# Side-chain swaps in a nanobody designed against a polyketide cyclase/dehydrase

The target was a polyketide cyclase/dehydrase from Pseudomonadota.

Target sequence: MLAFPVGCSRAKLAFRNPRLLRQQGKIMWTHEESIETSAAPARIWQLFADVQGWKKWNKGIDNIQIHGPFSDGTTFTMQPPGEDVFTTTLIDVRENQGFTDETIIDGTRVLVHHKIVPLASGGSKIIYSTEITGPAAADFGPMVTADFPDVLSALKNIAELS

Starting nanobody, numbered sequentially rather than by an antibody scheme: EVQLVESGGGVVQPGRSLRLSCAASGFTISDYSMHWVRQAPGKGLEWIGNIIKKGITYYNPSLKSLVTISRDDSTNTLYLQMNSLRAEDTAIYYCARGESWFRLFRNEKTSWGKGTLVTVSS

Modelled complex:
């Protein structure tokens, strides 16, 4: 059991536009960011499916290794700069539409959804959202989502390079 | 021996800016993920942001426009710049050395300073 050095209460935490929802006795923390790009959905999908290539444009990744095809049930390991490696699982992988990764840490479940929405212009709206349930939901939420605007901007930039 | 000493707190009027310092000893701050955290009266801990080994900063989305984290490797000092302070920014501000950037609060190996009080009052 991890101990807090000060008297932190998971039930008391509130962050920017978070929702601490009591649904069937579970704590749930959510957050969403989005960006629009002129790049077509298939181009965004190509970048999502190239997991080893994510570190080329996402400065929040030092090392990454996918352990199989880009499909439901495949795991990958990711190491943020100067940090410990964590393992996550791909779920709900839908070609040209998005994917979700699932990480479980000390009984807390972290989902990050990556959605591609076609725009009438021929471009895309890219939506990153998170759903965190469990005892550390409010602790993890701000840290998990802190880089979403920067990562989305970087993805837009590389997607628009051809 | 690892020590973290925050300074620069005090009473400040709303709308003003304030810079907090965290002097570190017993380790090199550029080798770790360094964090700022605050605790308002009667509330839990709120993560403000961090700076990691490569110098990249991350911020709580709710505070991103109001704060800037930096470090000076030559003096082994971490800084928090806060702008446009409001009454709700009244809190004890802590610096912390983290083992993992998202396990700061649930990890006994996290080293904490004793905090510096910032009171925003007219």
């Amino acid at each position: 059991m991890l101990a807090f050095p000060v008297g932190c209460s998971r039930a008391k935490l509130a962050f920017r536009n978070p929702r601490l929802l009591r649904q069937q006795g579970k704590i749930m923390w959510t957050h969403e960011e989005s960006i629009e790009t002129s790049a077509a959905p298939a181009r965004i999908w190509q970048l999502f499916a190239d997991v080893q290539g994510w570190k080329k444009w996402n400065k929040g990744i030092d090392n990454i290794q996918i352990h199989g095809p880009f499909s439901d049930g495949t795991t990958f390991t990711m190491q943020p700069p100067g940090e410990d490696v964590f393992t996550t699982t791909l779920i709900d992988v839908r070609e040209n539409q998005g994917f979700t990764d699932e990480t479980i840490i000390d009984g807390t479940r972290v989902l990050v959804h990556h959605k591609i929405v076609p725009l009438a212009s021929g471009g895309s709206k890219i939506i990153y959202s998170t759903e965190i349930t469990g005892p550390a939901a409010a602790d993890f939420g701000p840290m998990v989502t802190a880089d979403f605007p920067d990562v989305l901007s970087a993805l837009k930039n590389i997607a628009e390079l051809s | 021996e690892v020590q973290l000493v925050e300074s620069g707190g005090g009473v400040v009027q709303p709308g003003r800016s304030l810079r907090l310092s965290c002097a570190a000893s017993g380790f090199t701050i550029s080798d770790y993920s360094m964090h700022w955290v605050r605790q308002a009266p009667g509330k839990g801990l709120e993560w403000i942001g961090n700076i990691i080994k490569k110098g990249i900063t991350y911020y709580n989305p709710s505070l991103k426009s109001l704060v800037t984290i930096s470090r000076d490797d030559s003096t082994n000092t971490l800084y928090l710049q806060m702008n446009s302070l409001r009454a709700e920014d009244t809190a004890i501000y802590y610096c912390a050395r983290g083992e993992s950037w998202f396990r700061l609060f649930r990890n006994e190996k996290t080293s904490w300073g004793k905090g510096t009080l910032v009171t925003v009052s007219s």

All structures and binding outcomes came from computation, not experiment.

## 1. Y58→D

Given Y58→D, binding was expected to be essentially unaltered, and the starting design remained the incumbent. Like the tyrosine, aspartate at this framework position lay against target A146 and D147, but it brought a negative charge near target D150. The binder shifted, its W101 exchanging packing against target E83 and M143 for F140. An aromatic ring at position 58 appeared dispensable in this background.

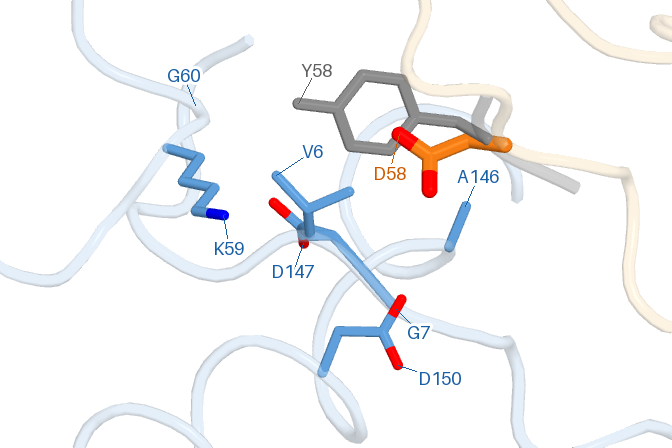
Y58→D near target A146, D147 and D150, with the old side chain gray, the new one orange and target residues blue. Only one of the repeated predictions is pictured each time, with dashes for its possible hydrogen bonds; the text counts only contacts that most of the models share.

## 2. S33→Y + F105→R + R106→Y

This variant's predicted affinity sank far below the incumbent's. Beforehand, S33 in CDR1 hydrogen-bonded to target E83, while F105 and R106 in CDR3 rested on target D139 and A136, respectively. The variant could not be placed reliably on the target, so no new contacts were available to explain the loss.

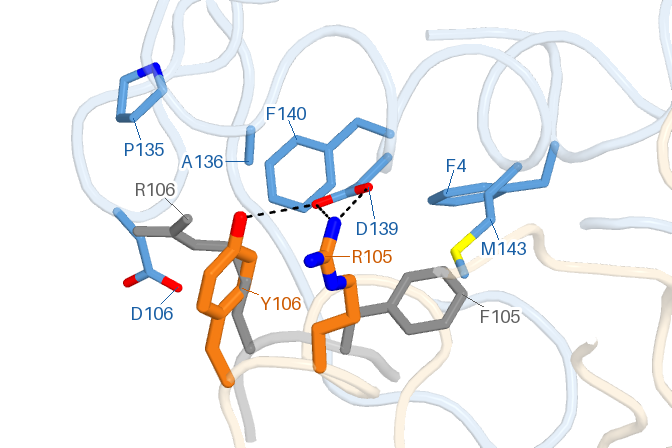
F105→R and R106→Y with target A136, D139, F140 and M143.

## 3. R103→W

Relative to the incumbent, R103→W was predicted to give a roughly equivalent binder, and it was not kept. The CDR3 arginine had lain against target I105 and formed a salt bridge with target D106. In the shifted pose, tryptophan made no lasting contact, suggesting that the arginine's interactions offered little net benefit.

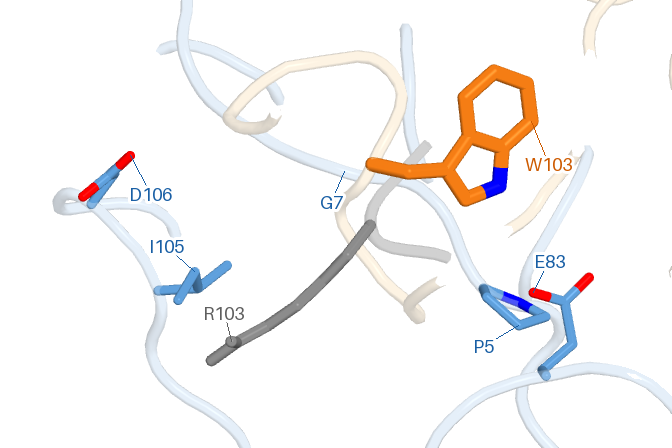
R103→W with target E83, I105 and D106.

## 4. R103→L

Against the target, the R103→L variant performed on par with the incumbent in the model, and arginine stayed. Leucine preserved the contact with target I105 but could not pair with target D106. Binder H35 gained a hydrogen bond to target E83, while binder K53 left target G82. The salt bridge again seemed expendable, perhaps because pairing the charges barely repaid the cost of removing their water.

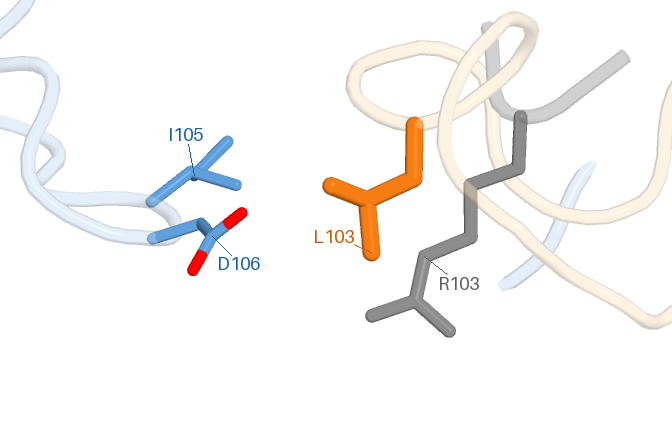
R103→L with target I105 and D106.

## 5. W101→I

Given W101→I, binding was expected to be greatly improved, and this variant became the incumbent. The CDR3 tryptophan had contacted target P80, E83, M143 and V144. Isoleucine retained the backbone hydrogen bond to E83 and confined its packing to the hydrophobic M143 and V144.

As the pose adjusted, binder F102 reached target F140, binder Y58 reached target D150, and binder K54 hydrogen-bonded to the backbone of target K59, although binder R103 and L104 lost packing. The smaller, branched side chain may have let the surrounding interface seat better.

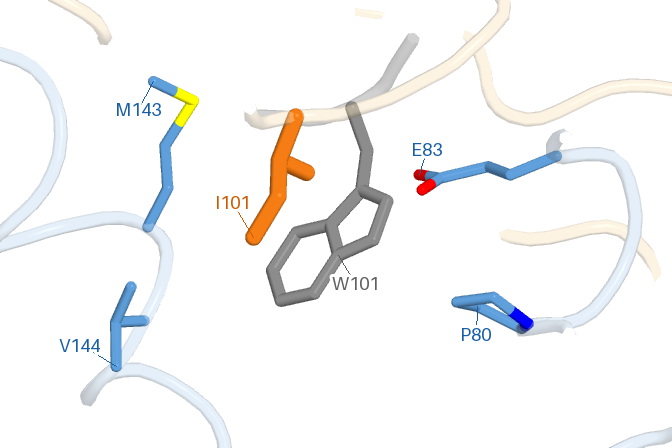
W101→I with target P80, E83, M143 and V144.

## 6. Y32→N + E99→G

The computed affinity of this variant fell below the incumbent's. Position 32 in CDR1 only grazed target G82 with either side chain. In CDR3, glycine removed a like charge near target D84, but the backbone hydrogen bond to D84 gave way to one with target E83, and binder I101 lost target V144. Added loop flexibility may have been costly, though the two swaps were not separated.

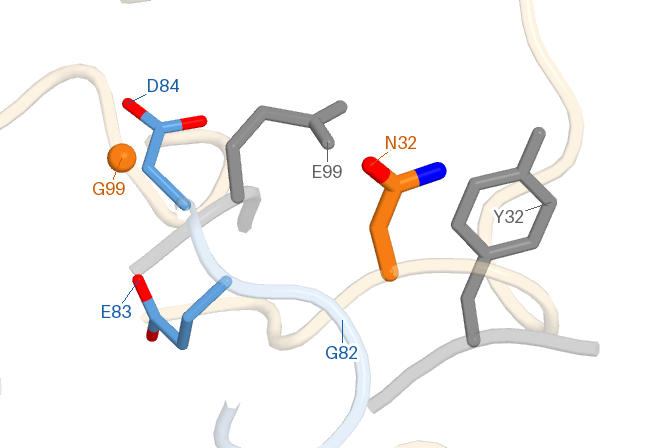
Y32→N and E99→G with target G82, E83 and D84.

## 7. G98→L

Relative to the incumbent, G98→L made the nanobody a poorer predicted binder. Glycine at the base of CDR3 had lightly brushed target G82, and leucine did little more with target G82 and E83. These contacts did not explain the decline, although the shifted pose would fit a bulky side chain disturbing the loop.

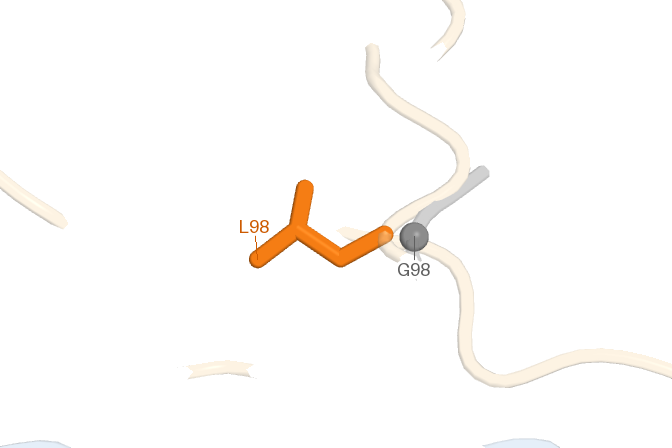
G98→L, with no target residue close enough to draw.

## 8. S33→D + I52→M + F102→Y

Against the target, this variant was predicted to perform far worse than the incumbent. Aspartate at position 33 lost the serine's contact with target E83, while methionine at CDR2 position 52 still met target P81. Binder F102 had contacted target F86, I105, F140 and V144, of which tyrosine kept only the first two. An acid near E83 and a hydroxyl in a hydrophobic patch were both plausible liabilities, but neither was tested alone.

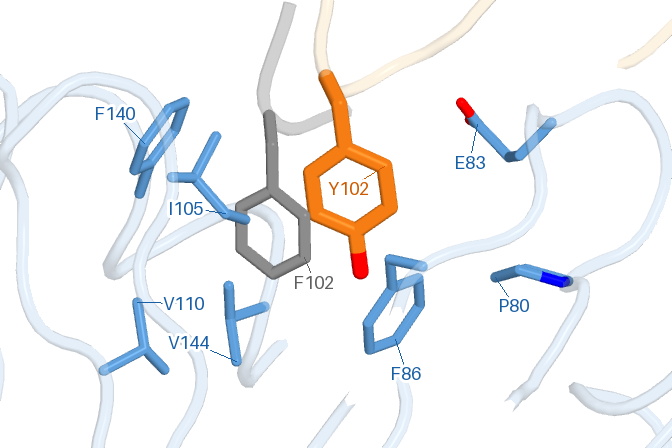
F102→Y with target F86, I105, F140 and V144.

## 9. Y32→N + F105→R

Given Y32→N + F105→R, binding was expected to be sharply diminished. Position 32 stayed in marginal contact with target G82, whereas position 105 traded packing against target D139 for a salt bridge with target D106. Binder K54 lost its contacts, with neighbouring K53 taking over the bridge to target D62. The new charge pairs apparently did not compensate for the rearrangement.

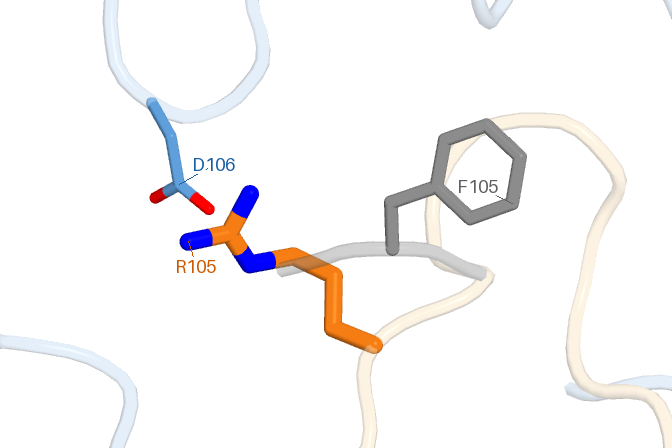
F105→R with target D106, the old binder overlaid on the new pose.

## 10. S100→K

The S100→K variant's modelled affinity dropped below the incumbent's. The CDR3 serine had only skimmed target E83, and lysine found no stable partner despite that acidic neighbourhood. The binder moved, its K54 losing target K59 and P81 and ceding target D62 to binder K53. The cost therefore seemed indirect, arising through the change in pose.

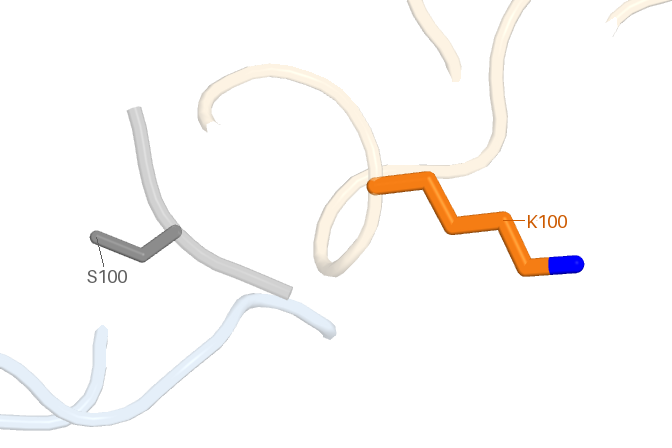
S100→K, the old binder overlaid on the new pose, with no target residue close enough to draw.

## 11. K53→N + Y58→F

Relative to the incumbent, K53→N + Y58→F was predicted to make a much poorer binder. Position 53 in CDR2 still touched target P81, but phenylalanine at 58 lost the tyrosine's contacts with target A146, D147 and D150. A polar group may suit this acidic stretch of helix, consistent with the earlier tolerance of aspartate, although the swap at 53 could also have been responsible.

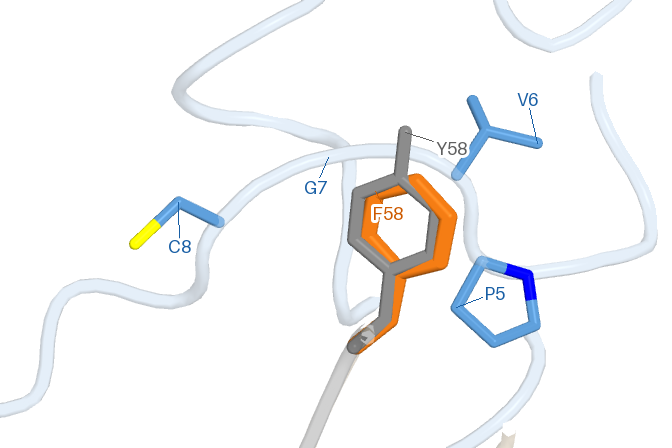
Y58→F with target P5, V6, G7 and C8, the old binder overlaid on the new pose.

## 12. S33→H + H35→Y + E99→N

Against the target, this variant fared worse than the incumbent in the model. In CDR1, histidine at 33 left target E83 to pack against and hydrogen-bond with target G82, while previously unengaged position 35 only brushed E83. Asparagine at 99 lacked the backbone hydrogen bond to target D84. Larger CDR1 side chains may have displaced CDR2, since binder K53 and K54 both lost target P81.

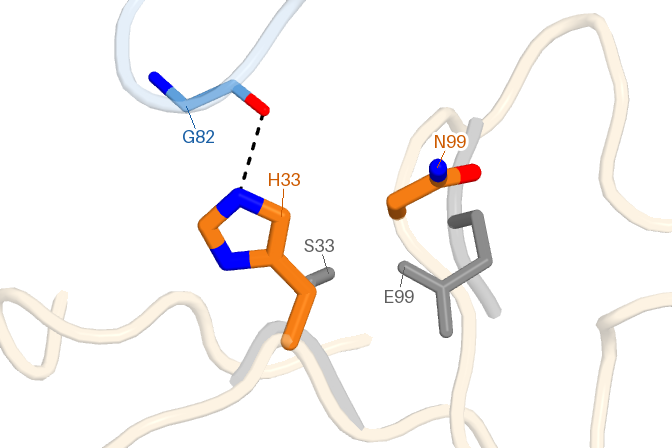
S33→H and E99→N with target G82, the old binder overlaid on the new pose.

## 13. Y58→N + L104→S

Given Y58→N + L104→S, binding was expected to be greatly diminished. Asparagine at 58 lost target D150 and scarcely reached target A146 and D147. In CDR3, position 104 exchanged a faint contact with target M143 for a hydrogen bond to target D106. Reduced packing along the target helix was a plausible cause, particularly as binder P61 also left target P142, but neither swap was isolated.

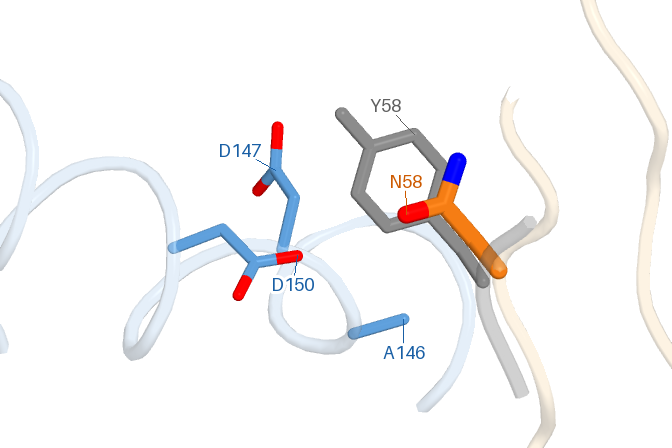
Y58→N with target A146, D147 and D150.

## 14. K54→G + E99→S + F102→L

This variant's predicted affinity rose above the incumbent's, and all three swaps were carried forward. Glycine at CDR2 position 54 gave up target K59, D62 and P81. Serine at 99 removed the like charge beside target D84 but lost the backbone hydrogen bond there, and leucine at 102 left the hydrophobic patch for D84.

In the shifted pose, binder S33 and H35 gained hydrogen bonds to target G82 and E83, and framework L45 met target F140. Relief of repulsion may have helped, but earlier variants lacking E99 had fared worse, so only the combination could be credited.

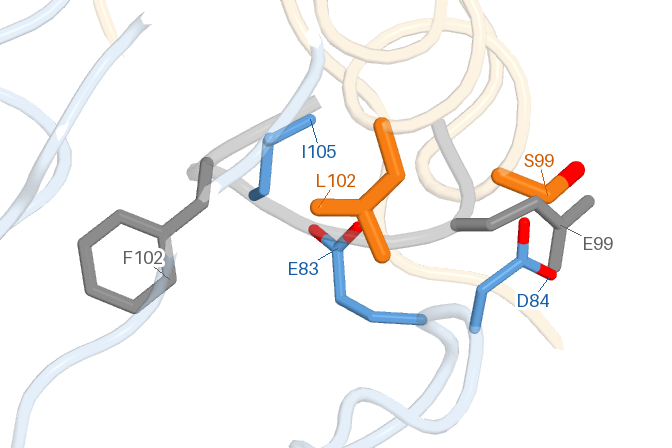
E99→S and F102→L with target E83, D84 and I105, the old binder overlaid on the new pose.

## 15. G98→A + N107→D

Relative to the incumbent, G98→A + N107→D made a better predicted binder, and both CDR3 swaps were kept. Alanine lost the glycine's glancing contacts with target G82 and E83, and position 107 had no steady partner before or after. Elsewhere, binder S99 and I101 recovered backbone hydrogen bonds to target D84 and E83, and binder P61 returned to target P142. Binder S33 and H35 lost hydrogen bonds to E83, and binder L45 left target F140. The benefit was presumably indirect, perhaps a better-shaped CDR3 that accommodated alanine more easily than leucine.

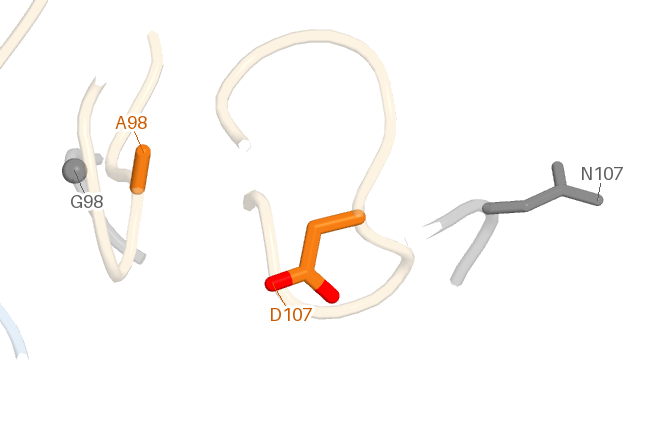
G98→A and N107→D, the old binder overlaid on the new pose, with no target residue close enough to draw.

## Best design and interface preferences

The best design carried K54→G + G98→A + E99→S + W101→I + F102→L + N107→D. It had a confidently modelled interface and was predicted to bind far better than the start.

Final sequence: EVQLVESGGGVVQPGRSLRLSCAASGFTISDYSMHWVRQAPGKGLEWIGNIIKGGITYYNPSLKSLVTISRDDSTNTLYLQMNSLRAEDTAIYYCARASSILRLFRDEKTSWGKGTLVTVSS

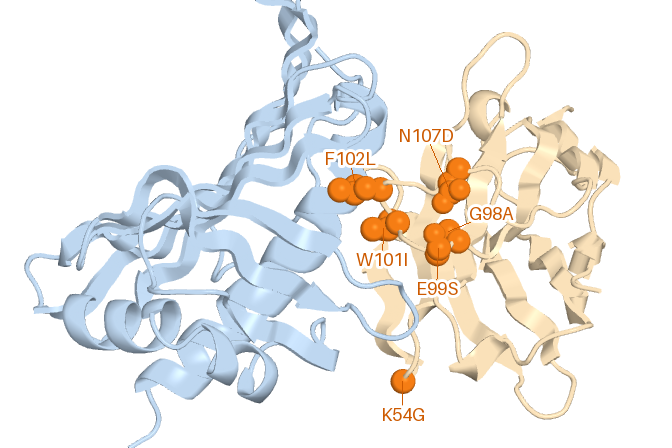
The final complex, with the target pale blue, the binder pale orange and side chains differing from the start as orange spheres.

The predictions favored moderately sized aliphatic side chains in CDR3, with I101 against target E83 and M143, and L102 against target I105, F140, M143 and V144. Only the isoleucine's benefit was isolated. Hydrophobic binder L104 and F105 also covered M143. The target's G82–D84 loop was held through backbone hydrogen bonds from I101 and the small, uncharged S33 and S99.

In the framework, W47, N60, P61 and Y58 lined the target helix from P142 to D147, while I52, K53 and I56 in CDR2 covered target P81, G82 and K59. Salt bridges from binder positions 54 and 103 appeared optional.

The predictions disfavored bulky leucine at binder position 98 and lysine at 100. Less certainly, because the swaps came in combinations, they argued against large or acidic residues at 33, polar replacements at 102, 104 and 105, and changes that loosened position 58 from the target helix.